YgiN is a small bacterial quinol monooxygenase. The site considered here is a mostly helical surface bordered by a loop and a strand, where exposed hydrophobic side chains lie among lysines and glutamates. The binder is a nanobody of 125 residues.

Target sequence: MKTMNNTIHIVVELVAQEGKFDEMKDIFSELASATREEKGVISYSFIEDENRKNTLLSVEEWQDEESEKKHWDTPHLKSALKKANEVFASEPIVHKGKKII

Starting nanobody sequence: QVQLQESGGGLVQAGGSLRLSCAASGRTSSILSMGWYRQAPGKEREFVATINSDGGTNYADSVKGRFTISRDNAKNTVYLQMNSLKPEDTAVYYCAALLIYTDDGTGNSKLPLYWGQGTQVTVSS

The predicted pose of the binder on its target:
Amino acid sequence: MKTMNNTIHIVVELVAQEGKFDEMKDIFSELASATREEKGVISYSFIEDENRKNTLLSVEEWQDEESEKKHWDTPHLKSALKKANEVFASEPIVHKGKKII
Amino acid sequence: QVQLQESGGGLVQAGGSLRLSCAASGRTSSILSMGWYRQAPGKEREFVATINSDGGTNYADSVKGRFTISRDNAKNTVYLQMNSLKPEDTAVYYCAALLIYTDDGTGNSKLPLYWGQGTQVTVSS
Repeated sequence: MKTMNNTIHIVVELVAQEGKFDEMKDIFSELASATREEKGVISYSFIEDENRKNTLLSVEEWQDEESEKKHWDTPHLKSALKKANEVFASEPIVHKGKKII
Repeated sequence: QVQLQESGGGLVQAGGSLRLSCAASGRTSSILSMGWYRQAPGKEREFVATINSDGGTNYADSVKGRFTISRDNAKNTVYLQMNSLKPEDTAVYYCAALLIYTDDGTGNSKLPLYWGQGTQVTVSS
């Protein structure tokens, strides 16, 4: 008998304006440091998209849905998003899922 | 589910002033930041100014000292005072709002970025 775990997996696509990518990386690096101290975070990383300029992808794993929802109310996330609004080229794209394979 | 309506654009001589307005309606309590972006013909949209829900402001280097962003909370309206206008300020100016909220229906967190339809500013030399 196999059981499914309740971990929540998030991928966020973040696209910066031309010339603003390094600033965006700095903002989200600071966010990542604060986020890793949250209860319920399993992993929280950003990778550069090899195929699309000025694009970061967050790769996140949360212990459960409650932990992931609490993250969205944190002051460090809201602070990062306020800073990042001036550097975004487009709407962040959020993907949320559960591990099934 | 926020609607943004810009107004105040027009034709002005170099050195002149214009004041743009952006009225927000709908789910305005979820707005984290509002701002102005502009797009000149043949160029990509660029950041101009933002004002955050806590009142903090930021400006593009090209407009610092000439443009001022402000907010009237009672009207859910953001303003851009544009002084000492130059021909290179000619563009369509877009109001934008970044929201953060949790969708009650799906339980998913969302970061929508809403745009107005734009208002033309033309600065003649």

All structures and binding changes described here are computed, not measured. Residues are numbered sequentially along each chain, without an antibody numbering scheme.

In the starting complex, the nanobody's CDR3 lies across target W72, L81 and P92. CDR1 meets the helix bearing target K78, K82 and N85, while CDR2 and the framework face target K82, N85 and E86. Each mutant is compared with the parent sequence, meaning the best design up to that point.

## L111F

Against the target, the L111F mutant is predicted to perform worse than the parent sequence. L111, in CDR3, rests on a hydrophobic patch formed by target W72, L81 and P92. Phenylalanine is also nonpolar, but its larger, rigid ring may fit this patch poorly. The mutant has no reliable modelled pose to confirm this, and leucine stays.

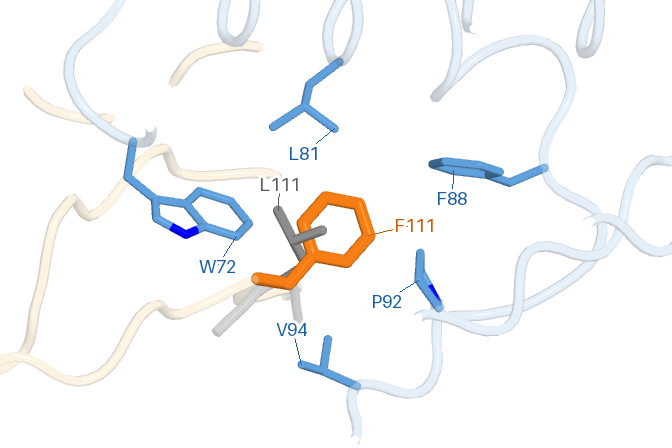
L111F beside target W72, L81, F88, P92 and V94, with the old side chain in gray, the new one in orange and target residues in blue. Throughout, dashed lines are the polar contacts of just the one model drawn; the text follows the consensus of the predictions, so the two can differ.

## I100T with L111F

Scoring I100T with L111F suggests much poorer predicted binding. In the parent sequence, both CDR3 residues touch target W72, while the mutant cannot be placed with confidence. The pair fares worse than L111F alone, so the smaller, more polar threonine probably adds a cost by covering the tryptophan less well. Neither mutation is kept.

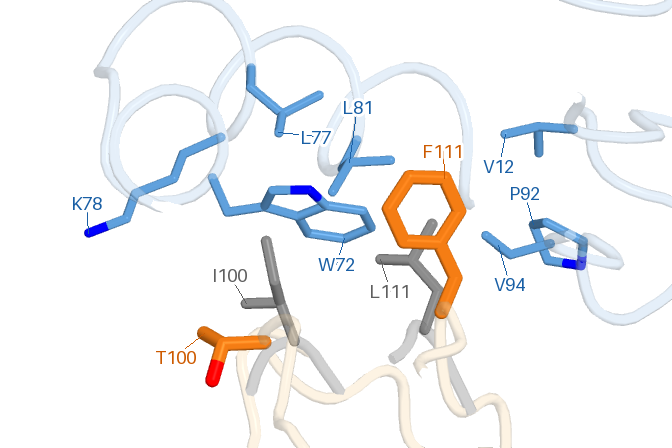
I100T and L111F with target V12, W72, L77, K78, L81, P92 and V94.

## S53D

In complex with the target, the S53D mutant is predicted to bind more favorably than the parent sequence. Serine at this CDR2 position only grazes target K82, whereas aspartate forms a salt bridge with it. A marginal contact becomes a pairing of opposite charges, which plausibly explains the gain. S53D is carried forward.

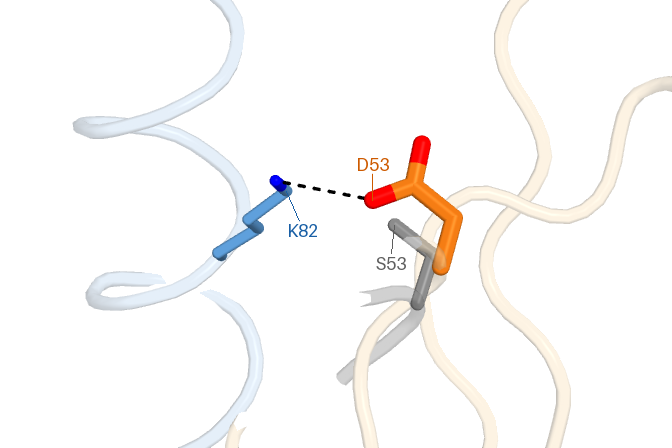
S53D beside target K82.

## L32S

L32S is expected to yield a far looser binder. L32, in CDR1, lies against target K78, L81 and K82. Lysines have long hydrocarbon stems, so together with a leucine they can offer a nonpolar surface that serine is probably too short and polar to cover. No dependable pose emerges for the mutant, and L32 is retained.

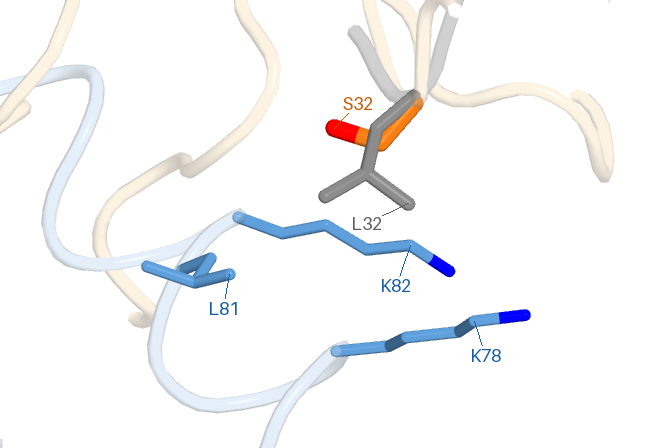
L32S laid onto the parent's pose, with target K78, L81 and K82.

## N58R with L98T

The mutant carrying N58R and L98T is predicted to perform far worse than the parent sequence. In the parent, N58 of CDR2 hydrogen-bonds to target E86, and L98 of CDR3 packs against target L81 and N85. Arginine could in principle pair with the glutamate but needs room, and threonine offers less nonpolar surface than leucine. With the pose uncertain and two residues changed, the loss cannot be assigned to either. Both are dropped.

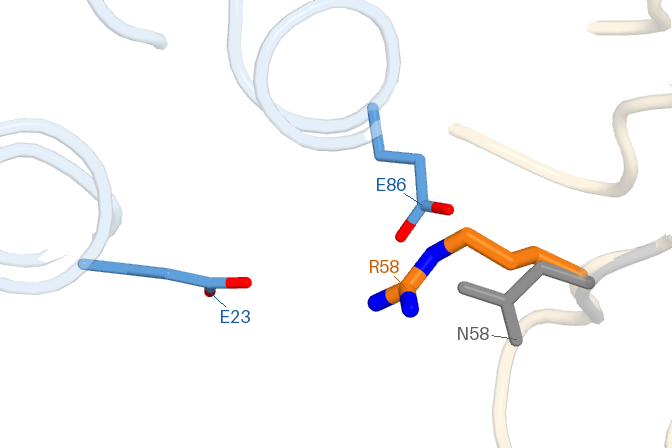
N58R superimposed on the parent's pose, with target E23 and E86.

## D53L

Scoring D53L points to much poorer computed binding. Leucine removes the CDR2 carboxylate that pairs with target K82 and substitutes a nonpolar group with nothing to offer the lysine's charge. Loss of the salt bridge is a likely cause, although the mutant's placement is unresolved. D53 stays.

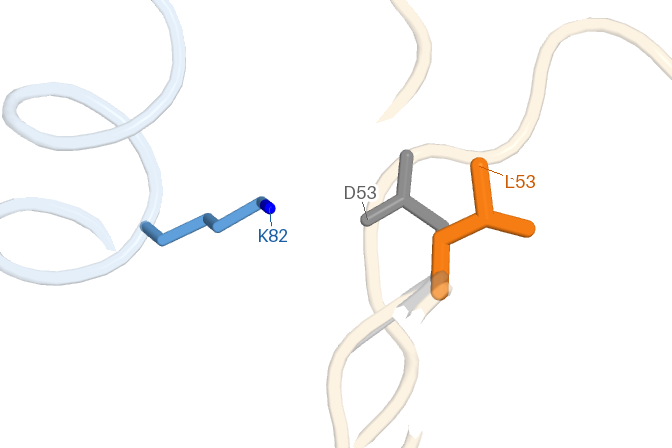
D53L laid onto the parent's pose beside target K82.

## N52Q with L111H

In simulations, the mutant with N52Q and L111H is predicted to bind far less favorably than the parent sequence. Glutamine lengthens a CDR2 side chain already resting on target K82, and histidine brings a polar ring to the CDR3 position facing target W72, L81 and P92. Either could disturb the fit, and there is no trustworthy pose to distinguish them. Neither is adopted.

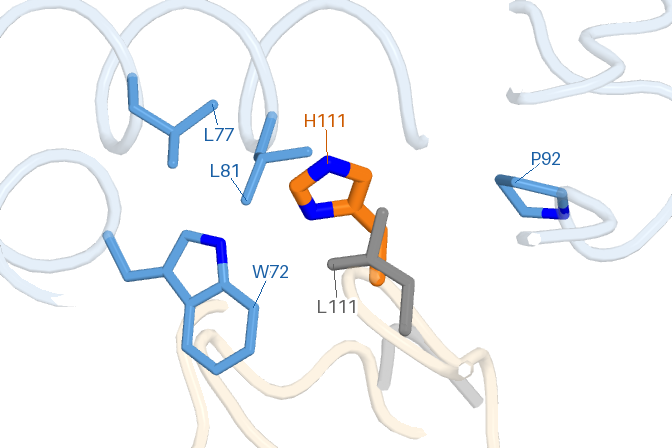
L111H with target W72, L77, L81 and P92.

## D53Y

D53Y is predicted to yield a much looser binder. Tyrosine can form hydrogen bonds, but it lacks the charge for a salt bridge with target K82, and the mutant has no well-defined pose. Serine, leucine and tyrosine all rank below aspartate here, which suggests that a compact, negative side chain suits the position. The parent sequence stands.

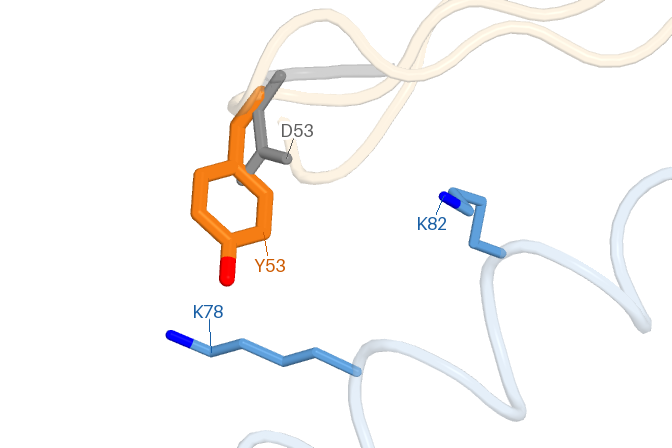
D53Y near target K78 and K82.

## P112R

Against the target, the P112R mutant is predicted to perform better than the parent sequence. Proline at this CDR3 position scarcely reaches target E91, while arginine forms a salt bridge with it.

Other contacts along the loop shift too. Binder I100 now touches target L81, and T106 gains a backbone hydrogen bond with target K69. At target K96, a hydrogen bond from binder N108 replaces a backbone bond from G107. The gain may therefore reflect both the new charge pair and a loop freed from proline's constraint. P112R is carried forward.

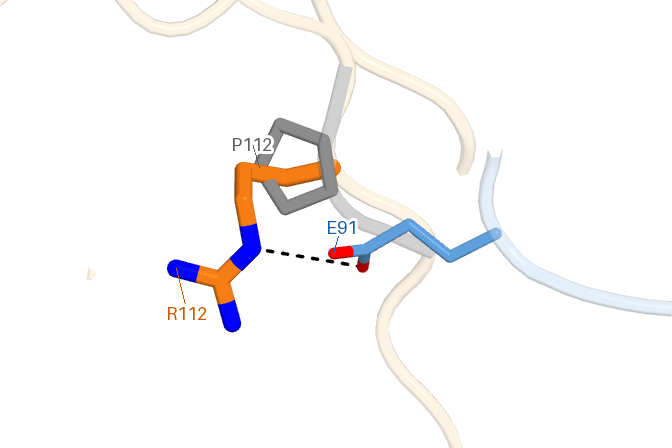
P112R beside target E91.

## L111F in the D53, R112 background

Scoring L111F on this parent suggests much poorer predicted binding. This time a pose is available: phenylalanine keeps leucine's contacts with target W72, L81 and P92 and also reaches F88. Elsewhere, binder L32 leaves target L81, binder T106 loses its backbone bond with target K69, and binder K110 leaves target V94. The ring seems to be accommodated at the expense of the surrounding interface, so an added local contact can accompany an overall loss. The mutation is not kept.

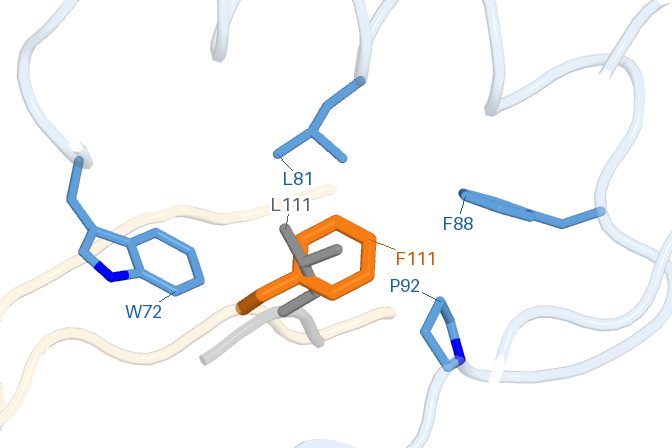
L111F with target W72, L81, F88 and P92.

## T106R

In the modelled complex, the T106R mutant binds far less favorably than the parent sequence. T106, in CDR3, has a backbone hydrogen bond with target K69, whereas arginine makes no lasting target contact. Binder K110 also loses touch with target V94. A backbone bond can depend on its side chain: threonine may help shape the loop, or arginine may be repelled by the lysine. T106 remains.

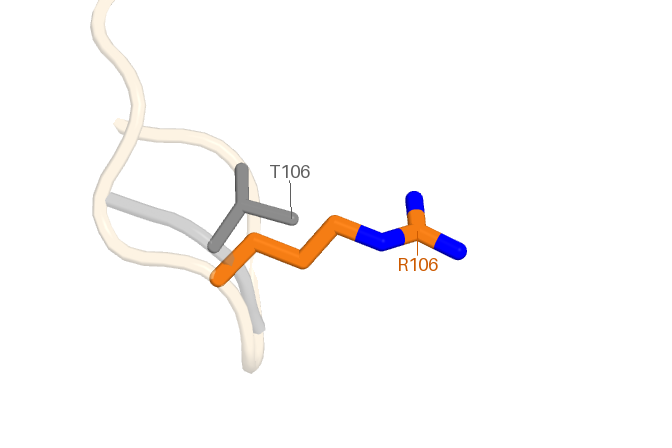
T106R, with no target residue close enough to be drawn.

## D54Y

D54Y is expected to give a far looser binder. D54, in CDR2, forms a salt bridge with target K82 in the starting design but only brushes it in the present parent. That slight contact does not explain so large a loss, and the mutant cannot be positioned reliably. The aspartate may contribute through longer-range attraction or the shape of the CDR2 turn. It is retained.

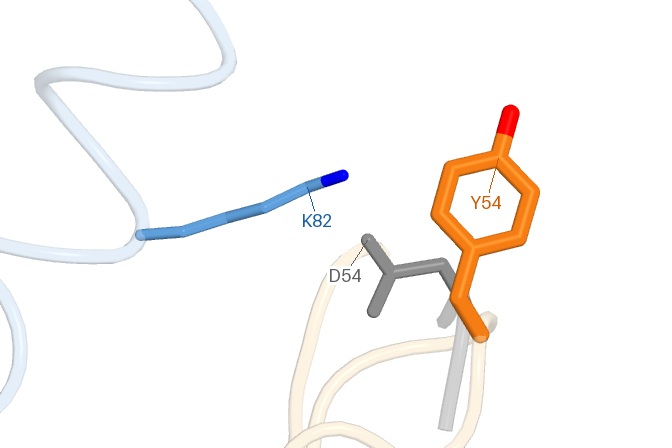
D54Y superimposed on the parent's pose beside target K82.

## L113F

The L113F mutant is predicted to perform on par with the parent sequence. This CDR3 position keeps its backbone hydrogen bond with target E91, though it no longer packs against that residue. Binder L111 trades target W72 for F88, and binder L98 and K110 lose their contacts with target L81 and V94, respectively. These shifts have no clear net effect, perhaps because the backbone bond matters more here than the side chain. Leucine stays.

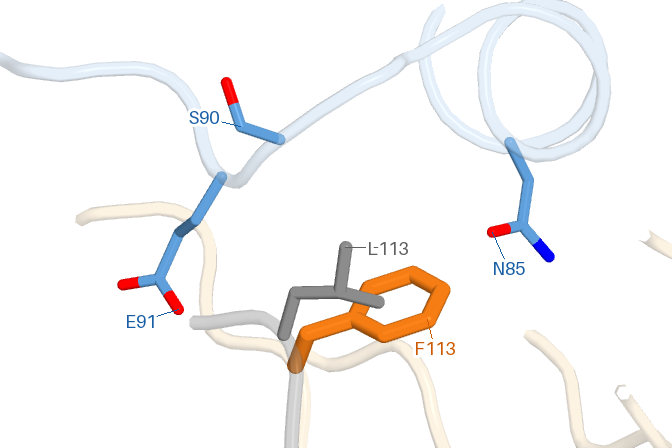
L113F with target N85, S90 and E91.

## L111V

Scoring L111V suggests better computed binding to the target. Valine touches the same target residues as leucine, W72, L81 and P92, so the contacts alone do not explain the gain. Taken with the losses for phenylalanine, the result suggests that space is limited and that a compact aliphatic side chain lets CDR3 settle more comfortably. L111V joins the parent sequence.

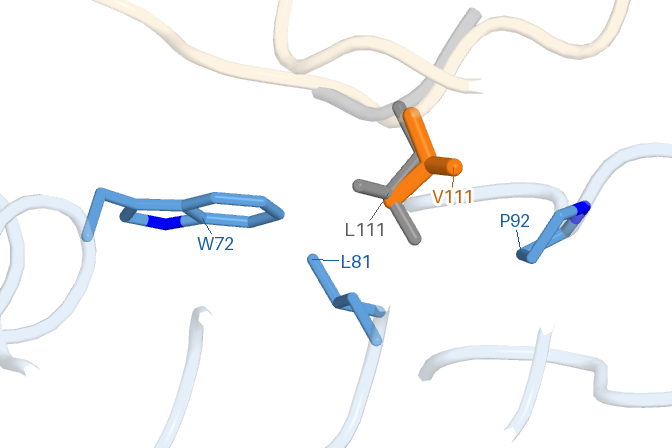
L111V against target W72, L81 and P92.

## S33V with N58K

In simulations, the mutant with S33V and N58K is predicted to bind more favorably than the parent sequence. In CDR1, valine exchanges serine's hydrogen bond to target N85 for packing against K82 and N85. In CDR2, lysine still lies against target E86 but replaces asparagine's hydrogen bond with a salt bridge. Binder T50 also gains a hydrogen bond to that glutamate. Added packing and charge pairing are both plausible benefits, but neither mutation is tested alone. They are carried forward together.

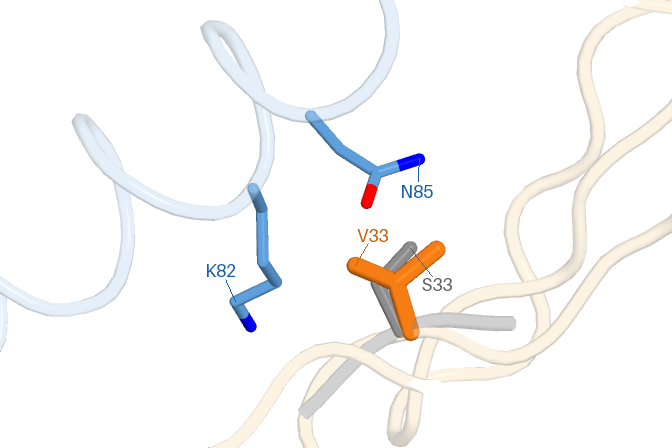
S33V beside target K82 and N85.

## N52S

N52S yields a binder predicted to be equivalent to the parent sequence. Asparagine and serine both rest against target K82, so the amide appears dispensable at this CDR2 position when another small polar group takes its place. With no clear gain, N52 is kept.

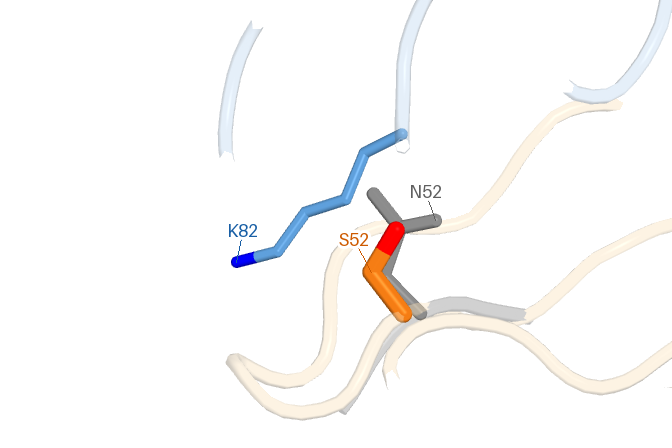
N52S beside target K82.

## L32F

Against the target, the L32F mutant is predicted to perform far worse than the parent sequence. Leucine at this CDR1 position touches target K78 and L81, while phenylalanine touches K78 and K82 and gives up L81. Binder L98 also loses target L81 and F88, and binder T50 loses its hydrogen bond to target E86. Since both serine and phenylalanine fare badly, the position seems to need leucine's size and shape as well as its nonpolar character. L32 stays.

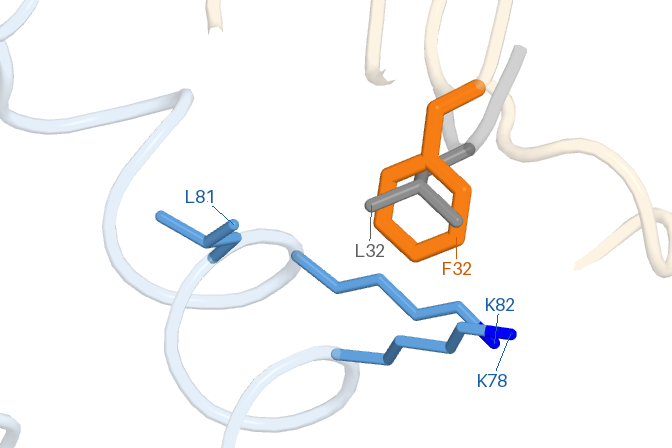
L32F with target K78, L81 and K82.

## The resulting design

The best design overall carries S33V, S53D, N58K, L111V and P112R. It is predicted to bind far better than the starting nanobody, and its interface is modelled with confidence.

Final nanobody sequence: QVQLQESGGGLVQAGGSLRLSCAASGRTSSILVMGWYRQAPGKEREFVATINDDGGTKYADSVKGRFTISRDNAKNTVYLQMNSLKPEDTAVYYCAALLIYTDDGTGNSKVRLYWGQGTQVTVSS

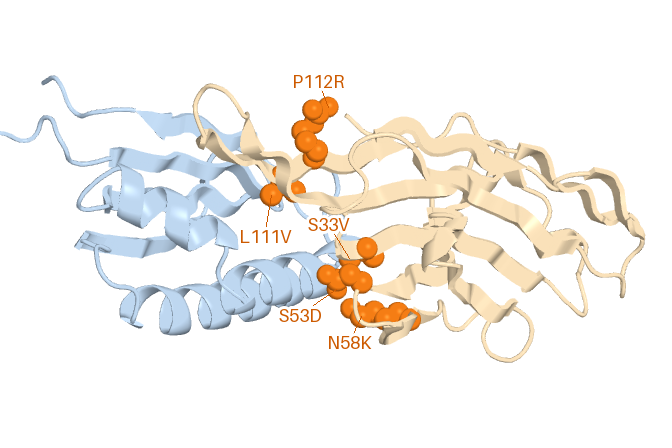
The whole final complex, with the target in pale blue, the binder in pale orange and side chains that differ from the start as orange spheres.

## What YgiN asks of a binder

The predictions favor a center of closely fitted aliphatic side chains. Binder L32, L98, I100 and V111 surround target L81, with I100 and V111 also covering target W72. Size matters here, with leucine preferred at 32 and valine at 111 among the residues tried.

Around this center, they favor complementary charges: binder D53 for target K82, and binder R112 for target E91. Binder K58 pairs with target E86 and binder V33 packs against the same helix, though these two are supported only jointly. Backbone hydrogen bonds link binder T106 to target K69 and binder L113 to target E91. There is some latitude at 113, which accepts phenylalanine, and at 52, which accepts serine.

The predictions argue against aromatic rings at binder positions 32 and 111, serine at 32, bulky neutral replacements for the aspartates at 53 and 54, and arginine at 106. Threonine at 98 or 100 is also suspect, although that evidence comes from double mutants.